# Mutating an antibody Fv against a NifB/NifX family protein

The target was a NifB/NifX family molybdenum-iron cluster-binding protein from Methanomicrobiaceae, possibly a single domain of it.

Target sequence: MKIAVAKDENIVAEHFGHCHQYALFTVENNQIIEEKLLDAPEHAPGVIPKFLSENGANVVLAGGMGQGAISLFNEMGITVYLGVCGTIEEAIQKYIDGSLVSGQNVCDH

Starting Fv, numbered sequentially along each chain: VH: EVQLVQSGGGLVQPGRSLRLSCTASGFTFSDYIMSWVRQAPGKGLEWVGFIRTKLVRYTTEYAASVKGRFTISRDDSKSIAYLQMNSLKTEDTAVYYCTRDTNSKSYWGQGTLVTVSS VL: DVVMTQSPLSLPVTPGEPASISCRSSQSLVDKNGLTQLDWYLQKPGQSPQLLIYLASNRGSGVPDRFSGSGSGTDFTLKISRVEAEDVGVYYCMQDLDLSSITFGPGTKVDIK

A model of the two together, with the target as the first chain:
Amino acid sequence: MKIAVAKDENIVAEHFGHCHQYALFTVENNQIIEEKLLDAPEHAPGVIPKFLSENGANVVLAGGMGQGAISLFNEMGITVYLGVCGTIEEAIQKYIDGSLVSGQNVCDH
Amino acid sequence: EVQLVQSGGGLVQPGRSLRLSCTASGFTFSDYIMSWVRQAPGKGLEWVGFIRTKLVRYTTEYAASVKGRFTISRDDSKSIAYLQMNSLKTEDTAVYYCTRDTNSKSYWGQGTLVTVSS
Amino acid sequence: DVVMTQSPLSLPVTPGEPASISCRSSQSLVDKNGLTQLDWYLQKPGQSPQLLIYLASNRGSGVPDRFSGSGSGTDFTLKISRVEAEDVGVYYCMQDLDLSSITFGPGTKVDIK
């Protein structure tokens, strides 16, 4: 399973479409077995959801995102968690242990 | 700007050891897998190994040709990747590159020549 | 280990003409997620290698659109729609199928004839 986290340095990016990178984690047997950094392509309508799908993302974690992107992820069968705050390490660990809750569509630090 | 500056290398006799260093700047070193690739004179590229990030517990992988003889390590606080080469053979003679990859661009160090000869 | 082969090993080209390089793997490079773990690199004379194509068909950042990659499974092709003088060098395919080993092809040397 591959989990993409919208990245702003070491924290989860507040806006899915404003970040320059995504951290792509491969998780097997509740353990991180790989981490890749993906540089975001040029931002345009529908580009980022397609990009993350092409890189194998099954799940996306972000603070917030636009309804167009949410609809595209749903069409692709990609699960979205919103309102995700804190460090990327904390977010991915919460996802793995099952404690991550999708919140409102804006992260308040 | 992203830079990978390599040091170490030189002429050594078979059976001896050498350590190569790769000093990174211009990016958050601790976020990236660091790889080593070598190229024997007039030959193609051969992957040597890599070291993963802290979140993947710094796990390493090696090509069969060097496994058990070479060790990759990193010091995230200094932004340095290391290649420790033990029990060197003449077949290890090559230019050694450290690399940092993403989907958009691969950054390579300038290369370090290691010559293993009697 | 996955064995990678390339054809041809030497490719003389005329500027302005198309060129095509084949890469073959000893086993499928399609991973558990359906991704094709095949990259292409170019090493220009006297330079370090540079990424051209990742995941069989995606151009790396700043790579001109005259370069395209295709294929799946075990057979892959790099195409240059119109060769330019700056495209000379050695082209390598590379596999990263299982997250634990990497293999380069032997390289295809592209020269102006």
């Amino acid at each position: 399973m591959k989990i993409a986290v919208a990245k702003d340095e070491n924290i989860v990016a507040e806006h899915f479409g404003h970040c320059h990178q995504y951290a792509l984690f491969t998780v097997e047997n509740n353990q991180i077995i790989e981490e890749k950094l993906l540089d975001a392509p040029e931002h345009a309508p529908g580009v980022i959801p397609k990009f993350l799908s092409e890189n194998g993302a099954n799940v996306v974690l972000a603070g917030g995102m636009g309804q167009g992107a949410i609809s595209l992820f749903n069409e692709m069968g990609i699960t979205v968690y919103l309102g995700v705050c804190g460090t990327i390490e904390e977010a991915i660990q919460k996802y793995i242990d099952g404690s991550l809750v999708s919140g409102q569509n804006v992260c308040d630090h | 700007e992203v830079q990978l500056v390599q040091s170490g290398g030189g002429l050594v006799q078979p059976g001896r050891s050498l350590r190569l260093s790769c000093t990174a700047s211009g990016f958050t070193f601790s976020d990236y897998i660091m790889s080593w690739v070598r190229q024997a004179p007039g030959k193609g590229l051969e992957w040597v190994g890599f070291i993963r990030t802290k979140l993947v517990r710094y796990t390493t992988e090696y090509a069969a040709s060097v496994k058990g003889r070479f060790t990759i390590s990193r010091d995230d606080s200094k932004s340095i990747a290391y290649l420790q080469m033990n029990s060197l053979k003449t077949e290890d003679t090559a230019v050694y590159y450290c690399t940092r990859d993403t989907n958009s661009k691969s950054y390579w160090g300038q290369g370090t020549l290691v010559t293993v000869s009697s | 280990d996955v064995v990678m082969t390339q054809s041809p090993l030497s490719l003389p080209v005329t500027p302005g003409e198309p060129a095509s390089i084949s890469c073959r793997s000893s086993q499928s490079l399609v991973d558990k997620n359906g991704l094709t773990q095949l990259d292409w690199y170019l090493q220009k004379p006297g330079q370090s290698p540079q990424l051209l194509i990742y995941l069989a068909s995606n151009r790396g950042s700043g790579v001109p659109d005259r370069f395209s990659g295709s294929g799946s499974g075990t057979d892959f092709t790099l195409k240059i729609s119109r060769v330019e003088a700056e495209d000379v060098g050695v082209y390598y395919c590379m596999q990263d199928l299982d997250l634990s080993s990497i293999t380069f092809g032997p390289g295809t040397k592209v020269d102006i004839k």

All structures and binding outcomes here were computed predictions, and none was measured in an experiment.

## The VH loops and the target's strands

For binding to the target, the combination of VH Y32H, L55M and N103T was predicted to be detrimental. In CDR-H1, H32 still rested on target L37 but lacked the tyrosine's hydrogen bond to target Q21. In CDR-H2, M55 kept the leucine's contacts with target F25 and E89 and added E35. In CDR-H3, T103 lay against target K36 and L38 but lost the hydrogen bond to the backbone of D39, which VH T102 also released. The missing polar contacts may explain the decline, although no mutation was tested alone.

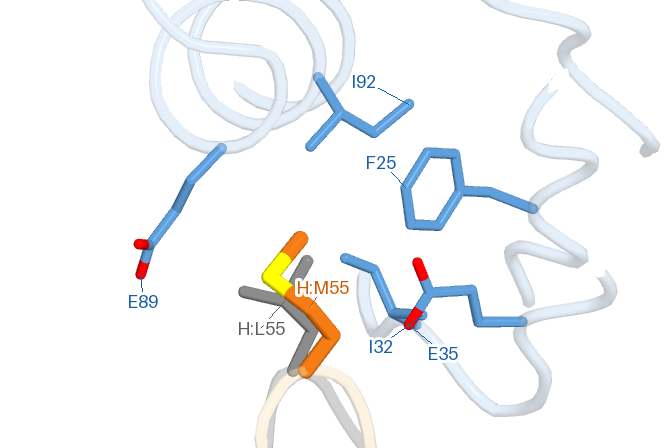
VH L55M beside target F25, I32, E35, E89 and I92, with the old side chain gray, the new one orange and target residues blue. These views use one predicted model apiece and draw its polar contacts as dashes; a bond that most other predictions lack is treated as absent in the text.

The VH V56K and R57N variant was set against the parent sequence, the best design so far, and its predicted binding was far inferior. In the parent, V56 of CDR-H2 had nestled along target I32 through E35, while R57 touched target Q31 and hydrogen-bonded to the I32 backbone. The variant could not be placed reliably. A long, charged lysine may have suited the valine's snug site poorly, and asparagine may have lacked arginine's reach.

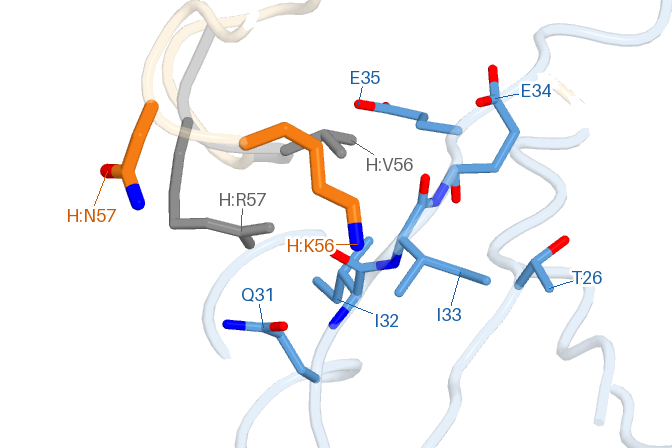
VH V56K and R57N, overlaid on the parent's pose, near target Q31 through E35.

Two mutations, VH N103D in CDR-H3 and VL N58F in CDR-L2, greatly weakened modelled binding. VH D103 stayed against target L38 but lost the hydrogen bond to the D39 backbone. Aspartate lacks asparagine's side-chain donor and brings a negative charge toward an acidic residue, either of which could have hurt. VL F58 leaned on target E54, which the asparagine had only grazed.

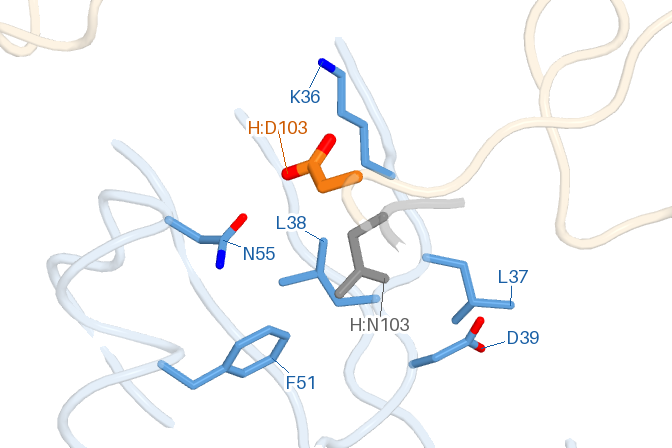
VH N103D near target K36, L37, L38 and D39.

Together, VH Y32H, VH T102R and VL L55M severely compromised predicted affinity. No dependable pose emerged. In the parent, VH Y32 had engaged target Q21 and L37, VH T102 had hydrogen-bonded to target D39, and VL L55 in CDR-L2 had only brushed target E54 and N55. Arginine complements aspartate in charge, but may have been too bulky for the threonine's place.

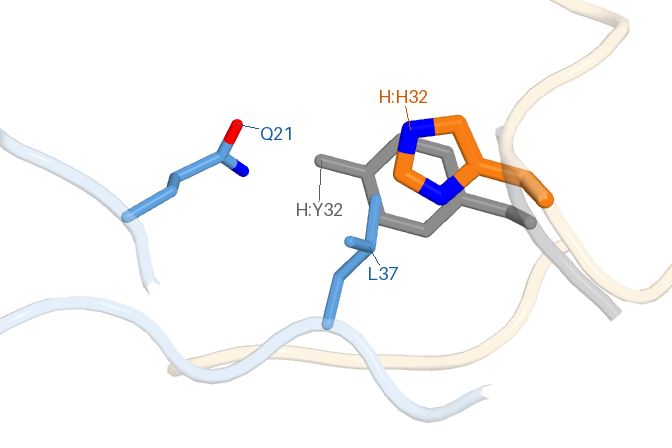
VH Y32H beside target Q21 and L37.

## Target D39, F25 and K7

Regarding the target, the VH S104T and VL Q37E variant was a better predicted binder than the parent sequence. In CDR-H3, T104 preserved the serine's hydroxyl and its hydrogen bond to target D39, though with less packing. In CDR-L1, E37 made only marginal contact with target K36, as the glutamine had. The contacts did not explain the gain, but a negative charge near that lysine may have helped. Both mutations were carried forward.

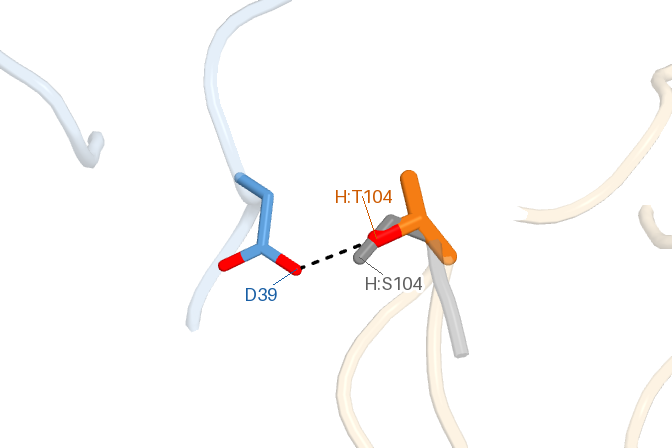
VH S104T next to target D39.

Computed binding by the VH L55I, VH D101E and VL S101R variant surpassed that of the parent sequence. VH I55 covered target F25 and E89, as leucine had, and neither position 101, in CDR-H3 or CDR-L3, touched the target steadily before or after. The differences lay nearby: VH D31 packed against target K7, VH I33 met target E35, and the VH T53 backbone hydrogen-bonded to E35, while VH V56 left target E34. The loops may have settled into a closer fit. All three mutations joined the parent sequence.

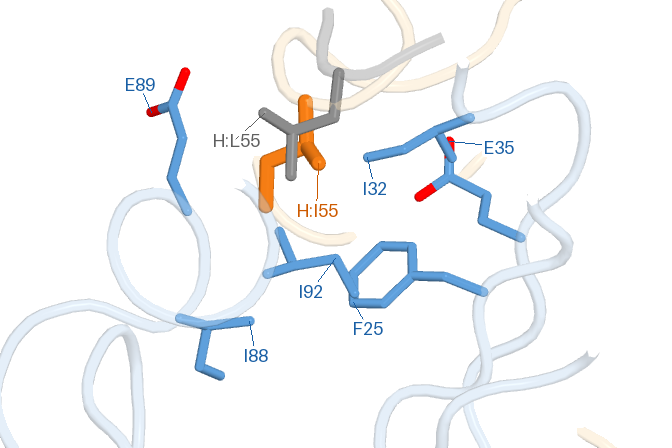
VH L55I among target F25, I32, E35, I88, E89 and I92.

For binding to the target, VH D31L with N103K was predicted to be highly detrimental. The variant had no trustworthy pose. D31 in CDR-H1 had formed a salt bridge with target K7, which leucine cannot do. VH N103 had lain against target L38 and hydrogen-bonded to the backbone at L37 and D39, a close fit that lysine might not reproduce.

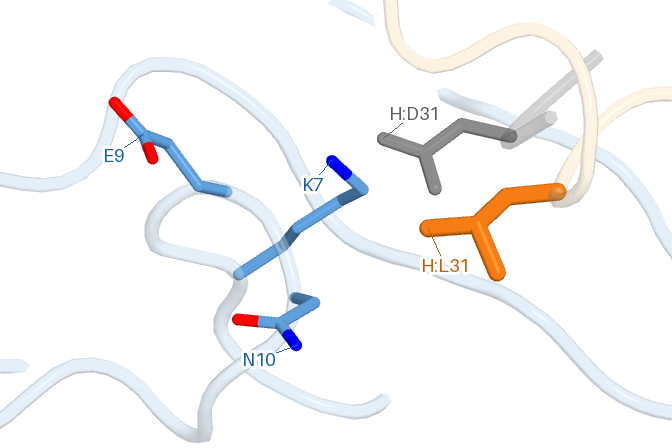
VH D31L, overlaid on the parent's pose, near target K7, E9 and N10.

## Target E34 and E35

The VH Y32G and I33K variant was compared with the parent sequence, and its modelled binding was superior. G32 gave up the tyrosine's contacts with target Q21 and L37. K33 retained the isoleucine's packing on target E35 and added a salt bridge to E34, as a lysine can with its hydrocarbon stem and charged tip. VH S30 also gained a hydrogen bond to target N10, and VH K54 a salt bridge to target E89, while VL K32 and N33 lost their contacts with target E28 and K2. Better charge pairing, perhaps aided by glycine's flexibility, plausibly outweighed the losses. Both mutations were kept.

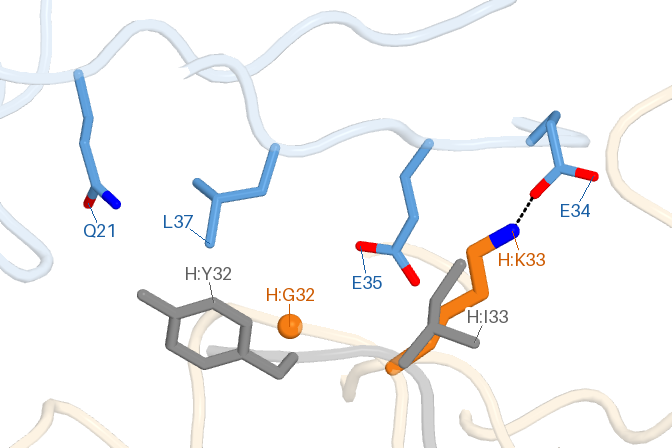
VH I33K and Y32G near target Q21, E34, E35 and L37.

The pair VH R52L in CDR-H2 and VH T104I in CDR-H3 sharply weakened predicted binding. L52 touched target E35 in place of the arginine's salt bridge to E34, and I104 pressed against target D39 without the threonine's hydrogen bond. VH K33 and S30 lost their contacts too, although VL K32 and N33 recovered theirs. Both mutations replaced a carboxylate's polar partner with hydrocarbon, a likely source of the penalty.

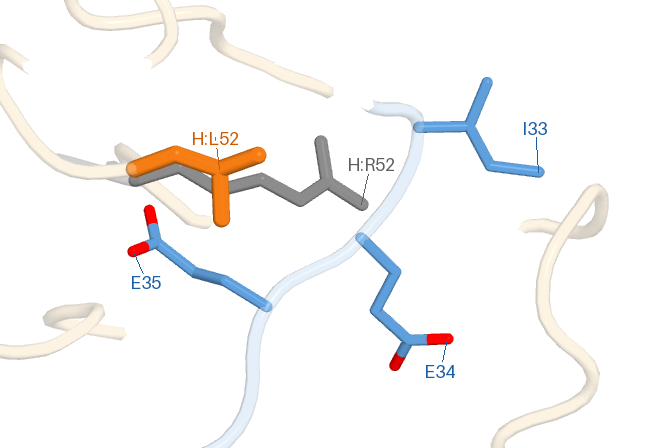
VH R52L beside target I33, E34 and E35.

## The VL loops

The VL D98E and S100G mutations in CDR-L3 left predicted affinity about the same. Both original residues had merely skimmed target E34. The longer E98 formed a salt bridge with target K2, hydrogen-bonded to T26 and packed against T26 and E34. G100 made no lasting contact, and VL L99 shifted from target E34 to I33. The added contacts brought no evident benefit, and the parent sequence was retained.

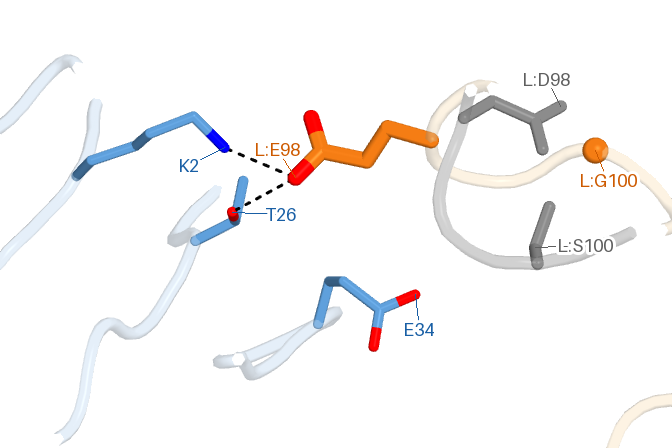
VL D98E and S100G near target K2, T26 and E34.

Regarding the target, the VL L35K and L99K variant was expected to be about as good a binder as the parent sequence. In CDR-L1, K35 touched target E54 instead of N55. K99 stayed on target E34 but came close to the like charge of target K36, whose salt bridge to VL E37, present in the parent by then, was lost. Neither new lysine formed a salt bridge, and neither was kept.

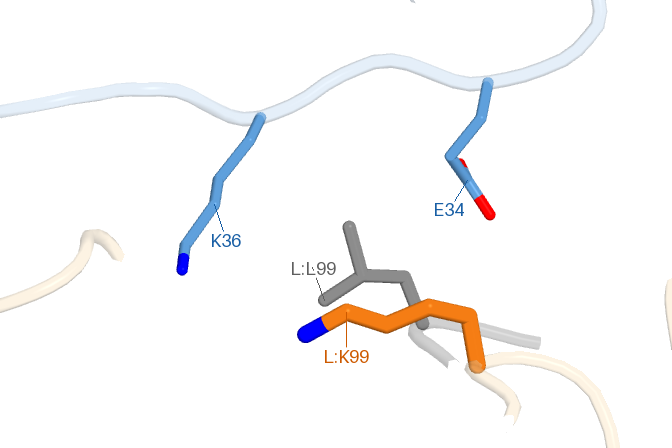
VL L99K beside target E34 and K36.

## CDR-H1, CDR-H2 and the surrounding loops

Modelled binding by the VH K33H and R57N variant trailed that of the parent sequence. Histidine, shorter than lysine and mostly uncharged, lost the salt bridge and scarcely reached target E34 and E35. N57 gave up the arginine's hold on target Q31 and the I32 backbone. Contacts made by VH S30, T53 and K54 also lapsed, and new packing by VH R52 and I55 apparently did not compensate.

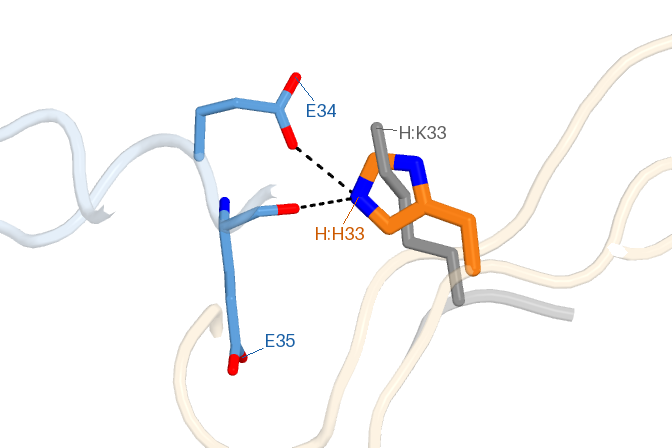
VH K33H near target E34 and E35.

For binding to the target, the set of VH K33H, VH I55F and VL L35S was predicted to be strongly detrimental. H33 again lacked the salt bridge to target E34. F55 extended the isoleucine's contacts with target F25, I88 and E89 to include E35 and I92. VL S35 traded packing on target N55 for a hydrogen bond to the E54 backbone. CDR-L1 gained further contacts with target K2 and G56, but VH S30 and T53 lost hydrogen bonds, suggesting that the Fv had shifted at the expense of VH.

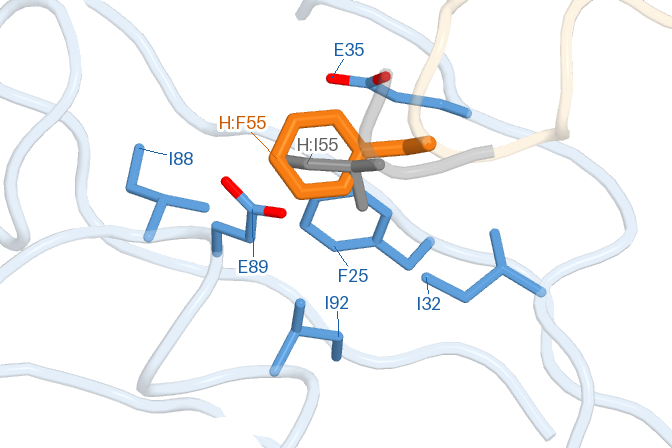
VH I55F among target F25, I32, E35, I88, E89 and I92.

The VH S30I and VL L99W variant was set against the parent sequence, and its computed binding was essentially indistinguishable. I30 lost the serine's hydrogen bond to target N10. W99 spread beyond target E34 onto K2, L24 and K36, and VL L35 picked up target E54. Either the gains and the loss cancelled, or neither mutated position mattered much. The parent sequence stayed.

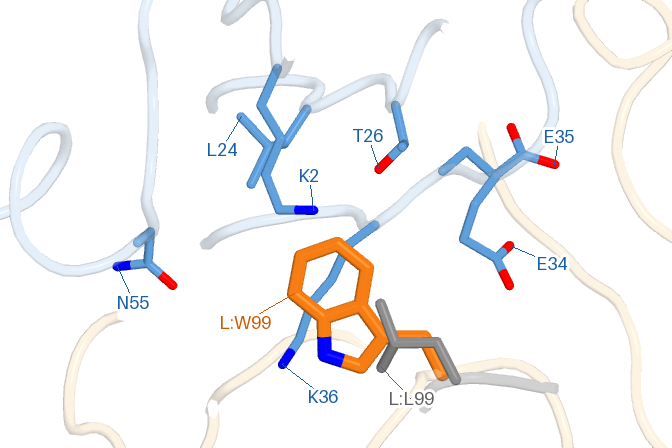
VL L99W near target K2, L24, E34 and K36.

Combining VH K33A in CDR-H1 with VH N103D in CDR-H3 weakened predicted binding. Alanine reached neither target E34 nor E35, and VH T53 lost its backbone hydrogen bond to E35. This time D103 kept the asparagine's contacts with target L37, L38 and D39, but placed its negative charge near D39. Repulsion fitted both variants carrying N103D, although here the missing lysine could also explain the decline.

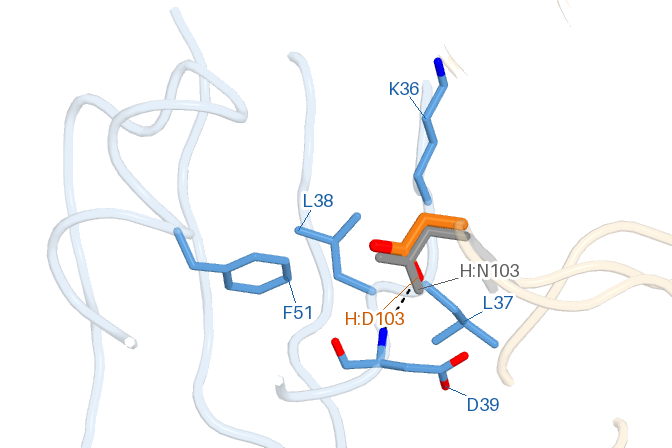
VH N103D near target K36, L37, L38 and D39.

The VH K105G and VL D98H mutations compromised modelled affinity. Glycine removed the CDR-H3 salt bridge between K105 and target D39, while VL H98 lost the aspartate's faint contact with target E34. VH S30, K33 and T53 also shed contacts, despite small gains elsewhere. The lost salt bridge seemed the likelier cause, since VL D98 had done little at the interface.

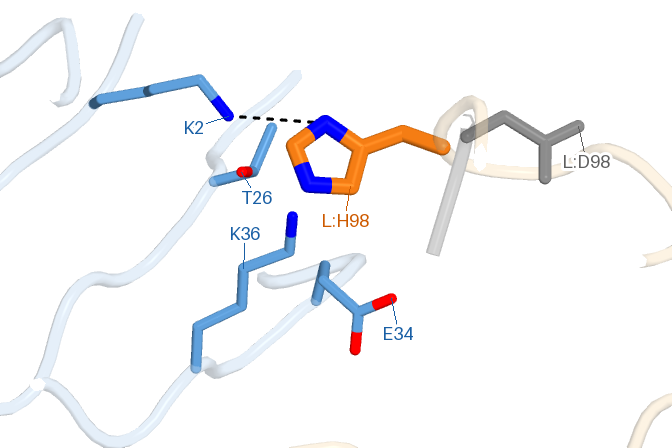
VL D98H near target K2, T26, E34 and K36.

Regarding the target, the VH I55F and VL L99N variant was a worse predicted binder than the parent sequence. F55 again touched more of the target than isoleucine had, adding I32, E35 and I92, while VL N99 lost the leucine's contact with target E34. As in the other I55F variant, VH S30 and T53 lost hydrogen bonds. The ring may have displaced its neighbors, although those bonds also lapsed in variants that kept isoleucine.

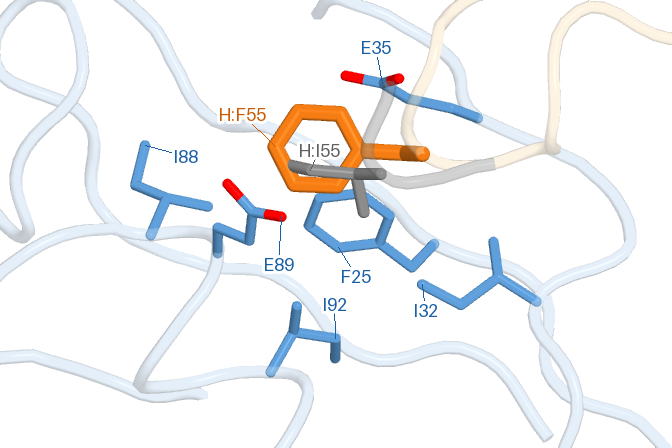
VH I55F beside target F25, I32, E35, I88, E89 and I92.

## What this target wants from a binder

The best design carried VH Y32G, I33K, L55I, D101E and S104T, with VL Q37E and S101R. It was predicted to bind far better than the starting Fv, with a confidently modelled interface.

Final sequence: VH: EVQLVQSGGGLVQPGRSLRLSCTASGFTFSDGKMSWVRQAPGKGLEWVGFIRTKIVRYTTEYAASVKGRFTISRDDSKSIAYLQMNSLKTEDTAVYYCTRETNTKSYWGQGTLVTVSS VL: DVVMTQSPLSLPVTPGEPASISCRSSQSLVDKNGLTELDWYLQKPGQSPQLLIYLASNRGSGVPDRFSGSGSGTDFTLKISRVEAEDVGVYYCMQDLDLSRITFGPGTKVDIK

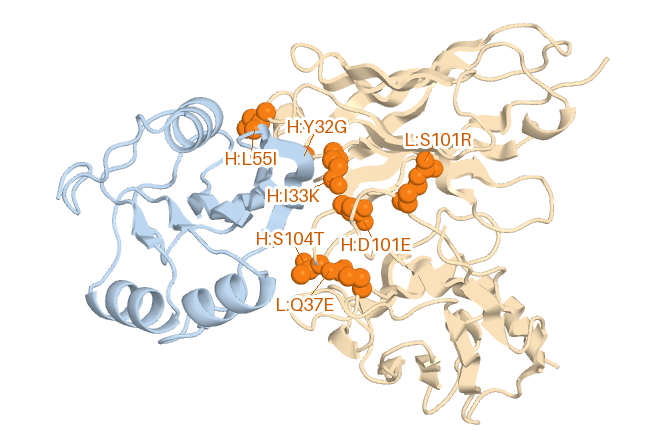
The final complex, with the target pale blue, the binder pale orange and side chains that differ from the start shown as orange spheres.

The predictions favored an interface carried mainly by VH along the target strand from Q31 to D39. Because mutations came in groups, each preference was an inference. Target E34 was best met by long, positive side chains at VH 33 and 52. Target D39 was best served by small hydroxyl residues at VH 102 and 104, asparagine at VH 103 and lysine at VH 105. Charge pairing continued with VH D31 at target K7, VH K54 at target E89 and VL E37 at target K36.

In CDR-H2, the predictions favored branched aliphatic residues, with I55 against target F25 and I88 and V56 along the strand, flanked by T53 and R57 as hydrogen-bonding partners. VH 30 and 32 and VL 35, 98, 99 and 100 accepted some substitutions.

The predictions argued against stripping polar partners from the target's carboxylates, placing a negative charge beside target D39, and putting bulkier side chains at VH 55, 56 or 102. Extra contacts alone did not reliably improve modelled binding, and the favored designs kept the VH salt bridges to target K7 and E34 and the hydrogen bonds to target D39.